# Side-chain swaps in a minibinder for a Marinilabiliaceae phosphatase

The target was a phosphatase from Marinilabiliaceae.

Target sequence: MSTLYVTPHPGEIEGAFSTIGGTFITPVSDLKQKLSKIKAYIFDWDGVFNNGSKVGNEGSSFAEPDAMGLNMLKLDYWLRNGKLPHTFIVTGEENKSAQFLAKREHMNAAFYRCKFKVRALERICKENNLQPDEIAFFFDDILDVELARSVGASFQINRNANPLFNQYLEDNKSCDYRTGHQGGNGGVREACELIIGLTGSLPQAIETRIEFTGDYTRYLNDRDHIETVCEPVE

Starting minibinder: GVIYTKEQLEKAAELAEKAGKIGLKVKLIRAITEVAYGEVTAEEVVKEDFKELTEEFQKEFLEFIKETVKEILQ

Backbone model:
């Protein structure tokens, strides 16, 4: 018996992700429709790839399981579209760890010291010929709500400590999905896996990655030609 | 969920490669899945998701999707 290639129904995905604590603010079928338009993924950093903790002036960290989620999201997109999605980190601080991850993973850019993240969004749209409804954004907290409302799909990485803010987001439909897992502890991984489940094929992405097939070699060649830009934005 | 045999995946890969576009294999599998779930018709999904293909390939993809859905549902 070779590997089974099971593609779950959206209702099965909704059940599985709800069971681990995820919240569909947008009904799963509508979210799937929004995701079909996505060509770019923008990630906030603090509270998204980590728990938001700082160690003095050294900045913040990230978890490798979340980085693997990002890797599989990019591979799955490439398998569906024959090209890499645009991927970005946008952060209000220097965050050298964000710059490191962006370069290691060959993301398009890490824009740092962004006082007003909507300016990064404007630049991303202009330079890459993207419309806001082609962008998915991953955020955790209050200062990102304006950007979260401006894009095609947005994902709150949960903190479990802000129930009134969570209710605000739901009441105002200001994002589409809130993860059950937290920043630095599987939140990004969960969101990436949800997107792959709704729009792609996790079994095919897994098999491509682990067998190191000709497709994976072609993917790496395309990915590794991306030279990551790390710049301040205002 | 829809379970695909290795033969179905190989045939999808062959058709996608014949059409000459990287990324069509997974896109085609997603299309078959959505038709099998009744979310769209085969005609709708080919018209919307494979419109950049030639009319000949759109017909081939349509026939493959319909045939594979029949196999899945029997």

Every structure and every change in binding described here was predicted by computation rather than measured.

## Variant 1: V26I and T33R

The starting design served as the first template, and both swaps fell in its second helix. Val26 had nestled against the target's Leu79, Arg80, Gly200 and Gln204, while Thr33 had rested on the target's Thr7.

Predicted affinity fell sharply, and the template stayed as it was. The variant could not be placed reliably on the target. Both new side chains were larger, so crowding was a plausible cause, though neither could be blamed individually.

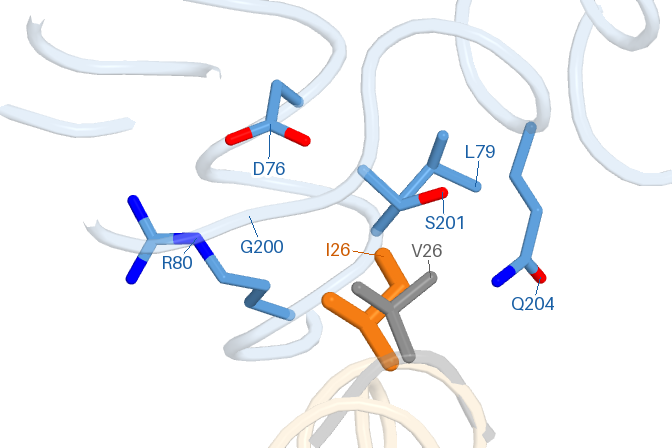
V26I laid onto the template's pose near target Leu79, Arg80, Gly200 and Gln204, with the old side chain gray, the new one orange and target residues blue. In every panel, a dashed line is a polar contact in that particular model; the text follows the consensus of the predictions, so the two can differ.

## Variant 2: Y37H and F57Q

Tyr37, in the binder's second helix, had hydrogen-bonded to the backbone of target Thr7 and His9 and lain against target Pro8, His9 and Pro10. Phe57, in the binder's fourth helix, had made no lasting contact.

The pair was predicted to boost binding, and this variant became the template. His37 touched only the target's His9, while the binder's Lys25 gained a hydrogen bond to target Gln204 and its Ile29 settled against the same residue. Gln57 stayed out of the interface. The smaller ring may have let the helix sit differently, but the swaps were never separated.

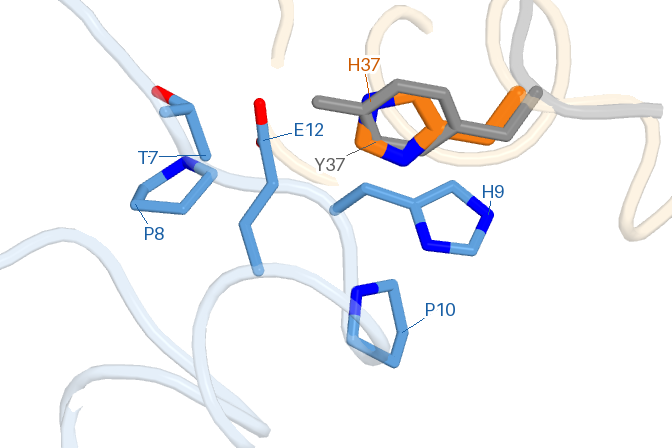
Y37H beside the target's Thr7, Pro8, His9 and Pro10.

## Variant 3: R30L

Arg30, midway along the binder's second helix, had hydrogen-bonded to the target backbone at Leu198 and Gly200 and pressed against Thr199 and Gly200. It had also sat near another positive charge, the target's Lys32.

This variant was expected to be a weaker binder and was set aside. Leu30 touched target Arg80 and Gly200, but its side chain could not donate hydrogen bonds. Losing those probably cost more than relieving the charge repulsion saved.

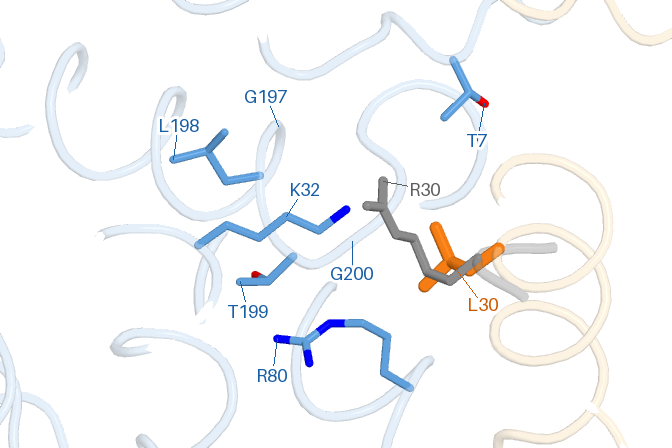
R30L with target Lys32, Arg80 and Gly197 through Gly200.

## Variant 4: G1N and E34Q

The backbone of the binder's N-terminal Gly1 had hydrogen-bonded to target Glu12. Glu34, in the binder's second helix, had formed a salt bridge with target Lys32.

The combination was computed to be highly unfavorable, and neither swap was kept. No dependable binding arrangement emerged. Neutral glutamine would have given up the salt bridge, and asparagine may have restricted a terminus that relied on glycine's flexibility.

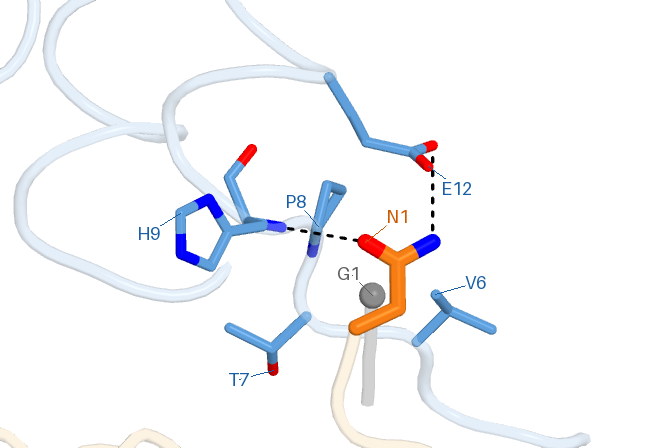
G1N near the target's Val6 through His9 and Glu12.

## Variant 5: G1Q and E39Y

Binder Gly1, with its backbone bond to target Glu12, was changed again. Alongside it went Glu39, a binder loop residue that had touched target Pro10 and formed a salt bridge with target Lys32.

These swaps were predicted to diminish binding greatly, leaving the template unchanged. The variant's position on the target was uncertain. As in the previous variant, the terminal glycine and an acidic partner for Lys32 disappeared together, so either loss could have been responsible.

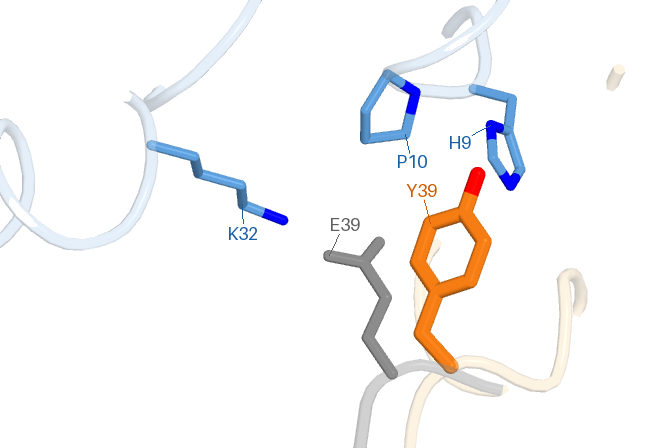
E39Y with the target's His9, Pro10 and Lys32.

## Variant 6: Y4F and E34D

Tyr4, on the binder's strand, had paired backbone to backbone with target Tyr5 and also leaned against it. Binder Glu34 had been salt-bridged to target Lys32.

Predicted affinity rose, and both swaps entered the template. Phe4 kept the backbone pairing but lost the packing, and Asp34 preserved the salt bridge. Elsewhere, binder Ile3 gained contact with target Val6, and binder Arg30 lost its hydrogen bond to target Leu198. Slightly smaller side chains may have allowed a better fit with the main chemistry intact, although neither could be credited alone.

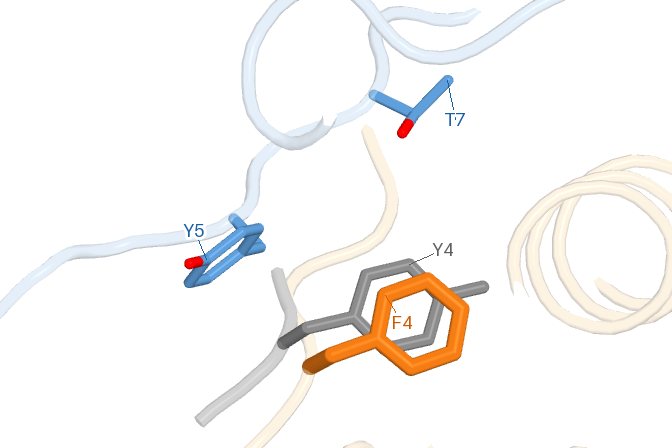
Y4F next to the target's Tyr5 and Thr7.

## Variant 7: G23M and R30E

Gly23, in a binder loop, had only grazed the target stretch from Trp78 to Gly82. In this template, binder Arg30 had hydrogen-bonded to the backbone of target Gly197 and Gly200.

The result was expected to be a far weaker binder and was discarded. It had no well-defined placement on the target. Glutamate might have seemed a good match for the nearby target Lys32, but it could not donate hydrogen bonds and would likely have been repelled by backbone carbonyl oxygens. Methionine's share in the loss was unknown.

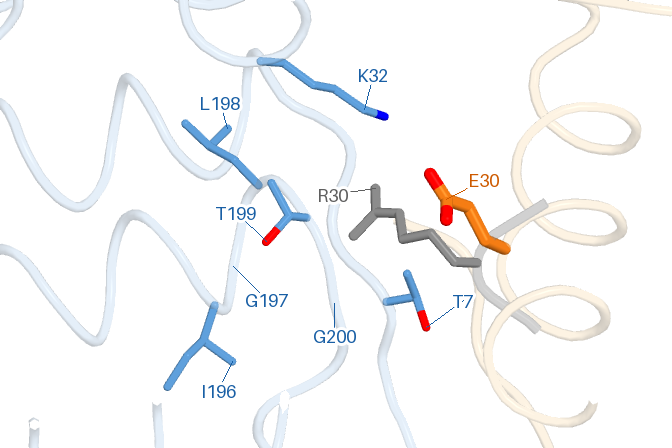
R30E with target Lys32 and Ile196 through Gly200.

## Variant 8: G23H and I29Y

Binder Gly23 had hovered at the edge of target Trp78 through Gly82, and Ile29, in the binder's second helix, had touched target Gln204.

Predicted affinity held roughly steady, so the template was retained. His23 reached target Gly82, and Tyr29 contacted target Tyr5 and Gln204. Binder Phe4 also gained packing against that tyrosine, while binder Ile22 lost touch with target Gly82. These positions apparently had room for rings, but the added contacts brought no clear net benefit.

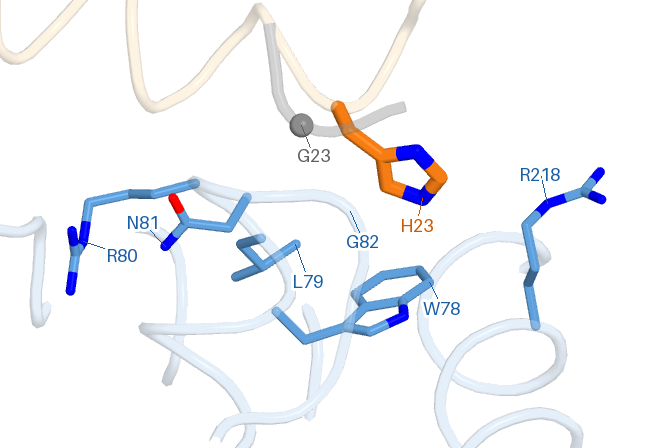
G23H alongside target Trp78 through Gly82 and Arg218.

## Variant 9: V2H and K25N

Val2, on the binder's strand, had shared a backbone hydrogen bond with target Thr7. Lys25, in the binder's second helix, had hydrogen-bonded to target Gln204.

Together the swaps were computed to be strongly unfavorable and were dropped. His2 kept the backbone bond, but Asn25 scarcely reached Gln204. Binder Ile3 shifted from target Val6 to Leu4, and binder Lys6 met target Ser2. The shorter reach of asparagine may have mattered, as may a disturbance of the strand once valine was gone.

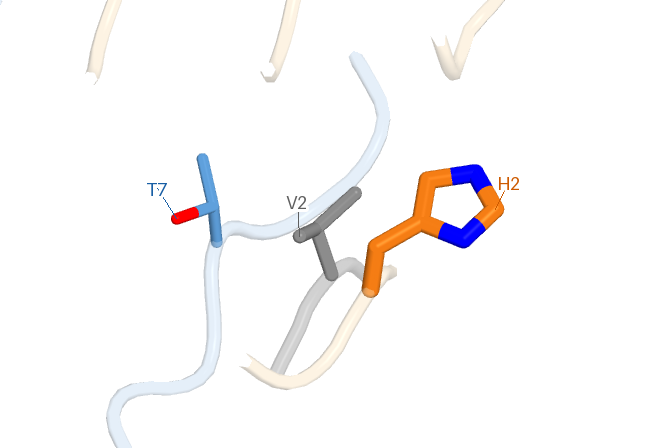
V2H across from the target's Thr7.

## Variant 10: K27Y and E39Q

Lys27, in the binder's second helix, had merely brushed target Arg80. Binder Glu39 had lain against target Pro10 and Lys32, forming a salt bridge with the latter.

Predicted affinity fell steeply, and the template stood. Tyr27 remained just as peripheral, while Gln39 made only glancing contact with target His9, Pro10, Ser29 and Lys32. The lost salt bridge was the most visible explanation, though E39Q was not tried alone.

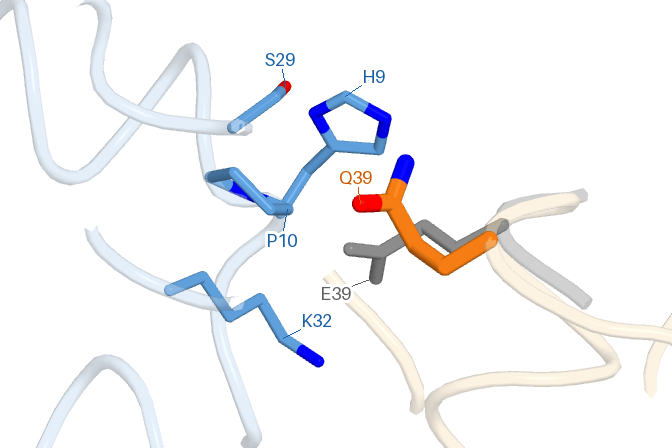
E39Q with target His9, Pro10, Ser29 and Lys32.

## Variant 11: R30Q

This single swap revisited binder Arg30, which had bonded to the target backbone at Gly197 and Gly200 and lain along Thr199 and Gly200.

Glutamine was predicted to diminish binding severely and was not adopted. No trustworthy model of the complex resulted. Although an amide could donate hydrogen bonds, it presumably lacked both arginine's reach and charge and the nonpolar surface that had partly compensated with leucine.

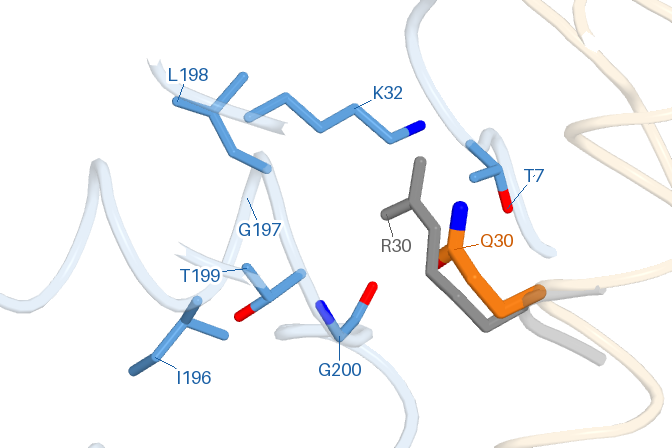
R30Q near target Thr7, Lys32 and Ile196 through Gly200.

## Variant 12: T33A

Thr33, in the binder's second helix, had sat against the target's Thr7.

The swap was computed to be favorable and joined the template. Ala33 still touched Thr7, so the contacts alone did not explain the gain. Alanine's stronger preference for helices may have helped, and its small methyl group may have fitted this spot more easily than branched threonine.

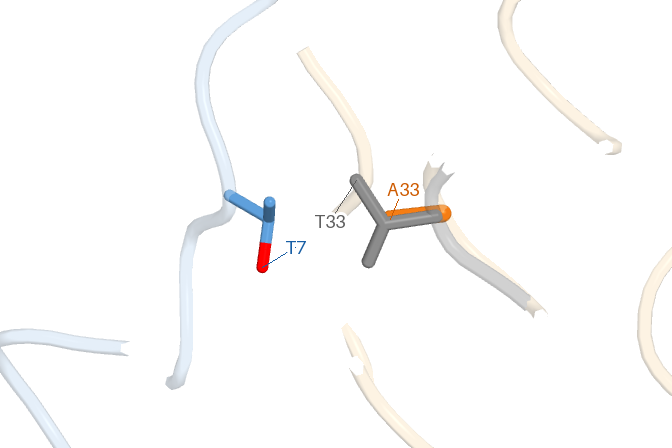
T33A beside the target's Thr7.

## Variant 13: R30G

In the updated template, binder Arg30 had retained its hydrogen bonds to target Gly197 and Gly200 and its packing against Thr199 and Gly200.

With glycine there, the design was expected to be a much weaker binder, and arginine stayed. The variant found no convincing position on the target. Removing the side chain would have erased its hydrogen bonds and packing together, and may also have loosened the helix.

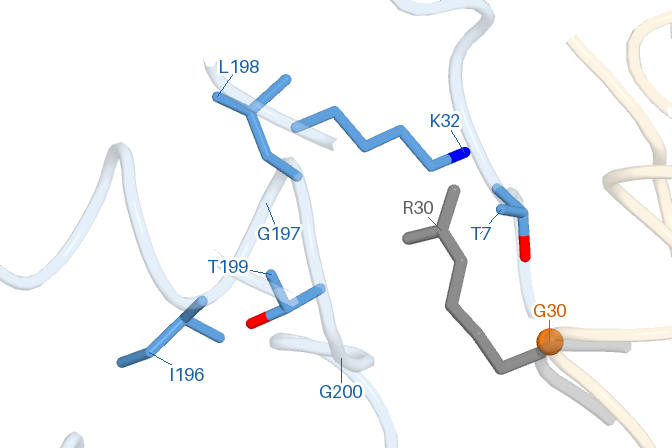
R30G with the target's Lys32 and Ile196 through Gly200.

## Variant 14: I22A and D34E

Ile22, in a binder loop, had rested against target Trp78 and Gly82. Binder Asp34 had paired with target Lys32, and its swap restored the starting residue.

Predicted affinity fell, so neither change was carried forward. Ala22 only skimmed target Asn81 and Gly82. Glu34 kept the salt bridge and packed against Lys32, and binder Arg30 regained its bond to target Leu198. Losing hydrophobic contact with the tryptophan was a likely cost, although restoring glutamate may also have undone part of an earlier gain.

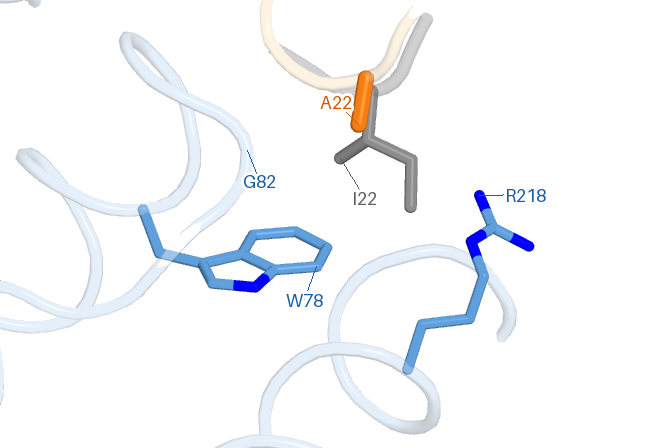
I22A near the target's Trp78, Gly82 and Arg218.

## Variant 15: V2W

Binder Val2 had contributed to the strand pairing through its backbone hydrogen bond with target Thr7.

Tryptophan was computed to be very unfavorable, and the template kept valine. The backbone bond survived, leaving no obvious explanation in the contacts. As with histidine earlier, a bulky ring may have suited this strand less well than a compact, beta-branched side chain.

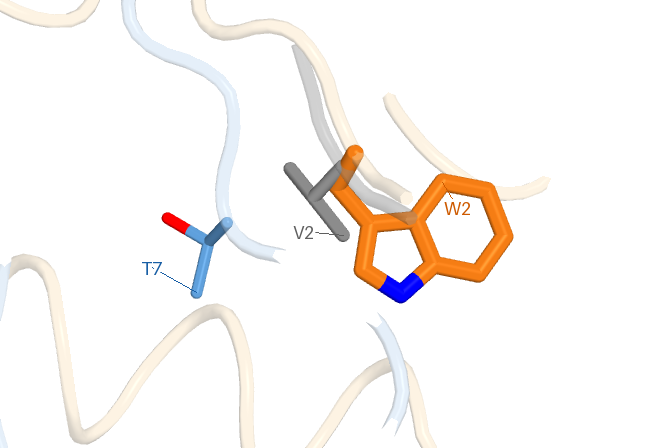
V2W opposite the target's Thr7.

## The final design: Y4F, T33A, E34D, Y37H and F57Q

Variant 12 was the best overall, combining its own swap with those from variants 2 and 6. It was expected to be a far stronger binder than the starting design, and its interface was modelled with confidence.

Final sequence: GVIFTKEQLEKAAELAEKAGKIGLKVKLIRAIADVAHGEVTAEEVVKEDFKELTEEQQKEFLEFIKETVKEILQ

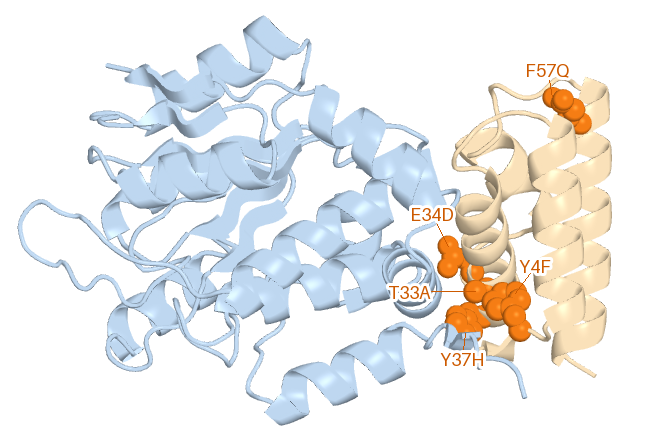
The whole final complex, with the target pale blue, the binder pale orange and side chains that differ from the start shown as orange spheres.

## What this target wants from a binder

The predictions favored a short binder strand paired with the target's Tyr5 and Thr7 through the backbones of Phe4 and Val2. Compact valine was preferred at binder position 2, and Ile3 supplied nonpolar contact with target Val6. Glycine was the safest choice at position 1, by target Glu12, though it was only ever replaced together with an acidic residue.

On the binder's second helix, the clearest preference was for Arg30, a long, positively charged hydrogen-bond donor to the target backbone at Gly197 and Gly200. The better models also kept acids at binder positions 34 and 39 to pair with target Lys32. Small alanine was favored at position 33, while Phe4, Asp34 and His37 were supported only as members of paired swaps. Binder Ile22, Val26 and Ile29 provided nonpolar packing around target Trp78, Leu79, Arg80 and Gln204.

The predictions argued against replacing the binder's Arg30 or putting a large ring at position 2. With less certainty, because those swaps came in pairs, they also discouraged neutralizing positions 34 or 39, shortening Ile22 or Lys25, and enlarging positions 26 and 33 together.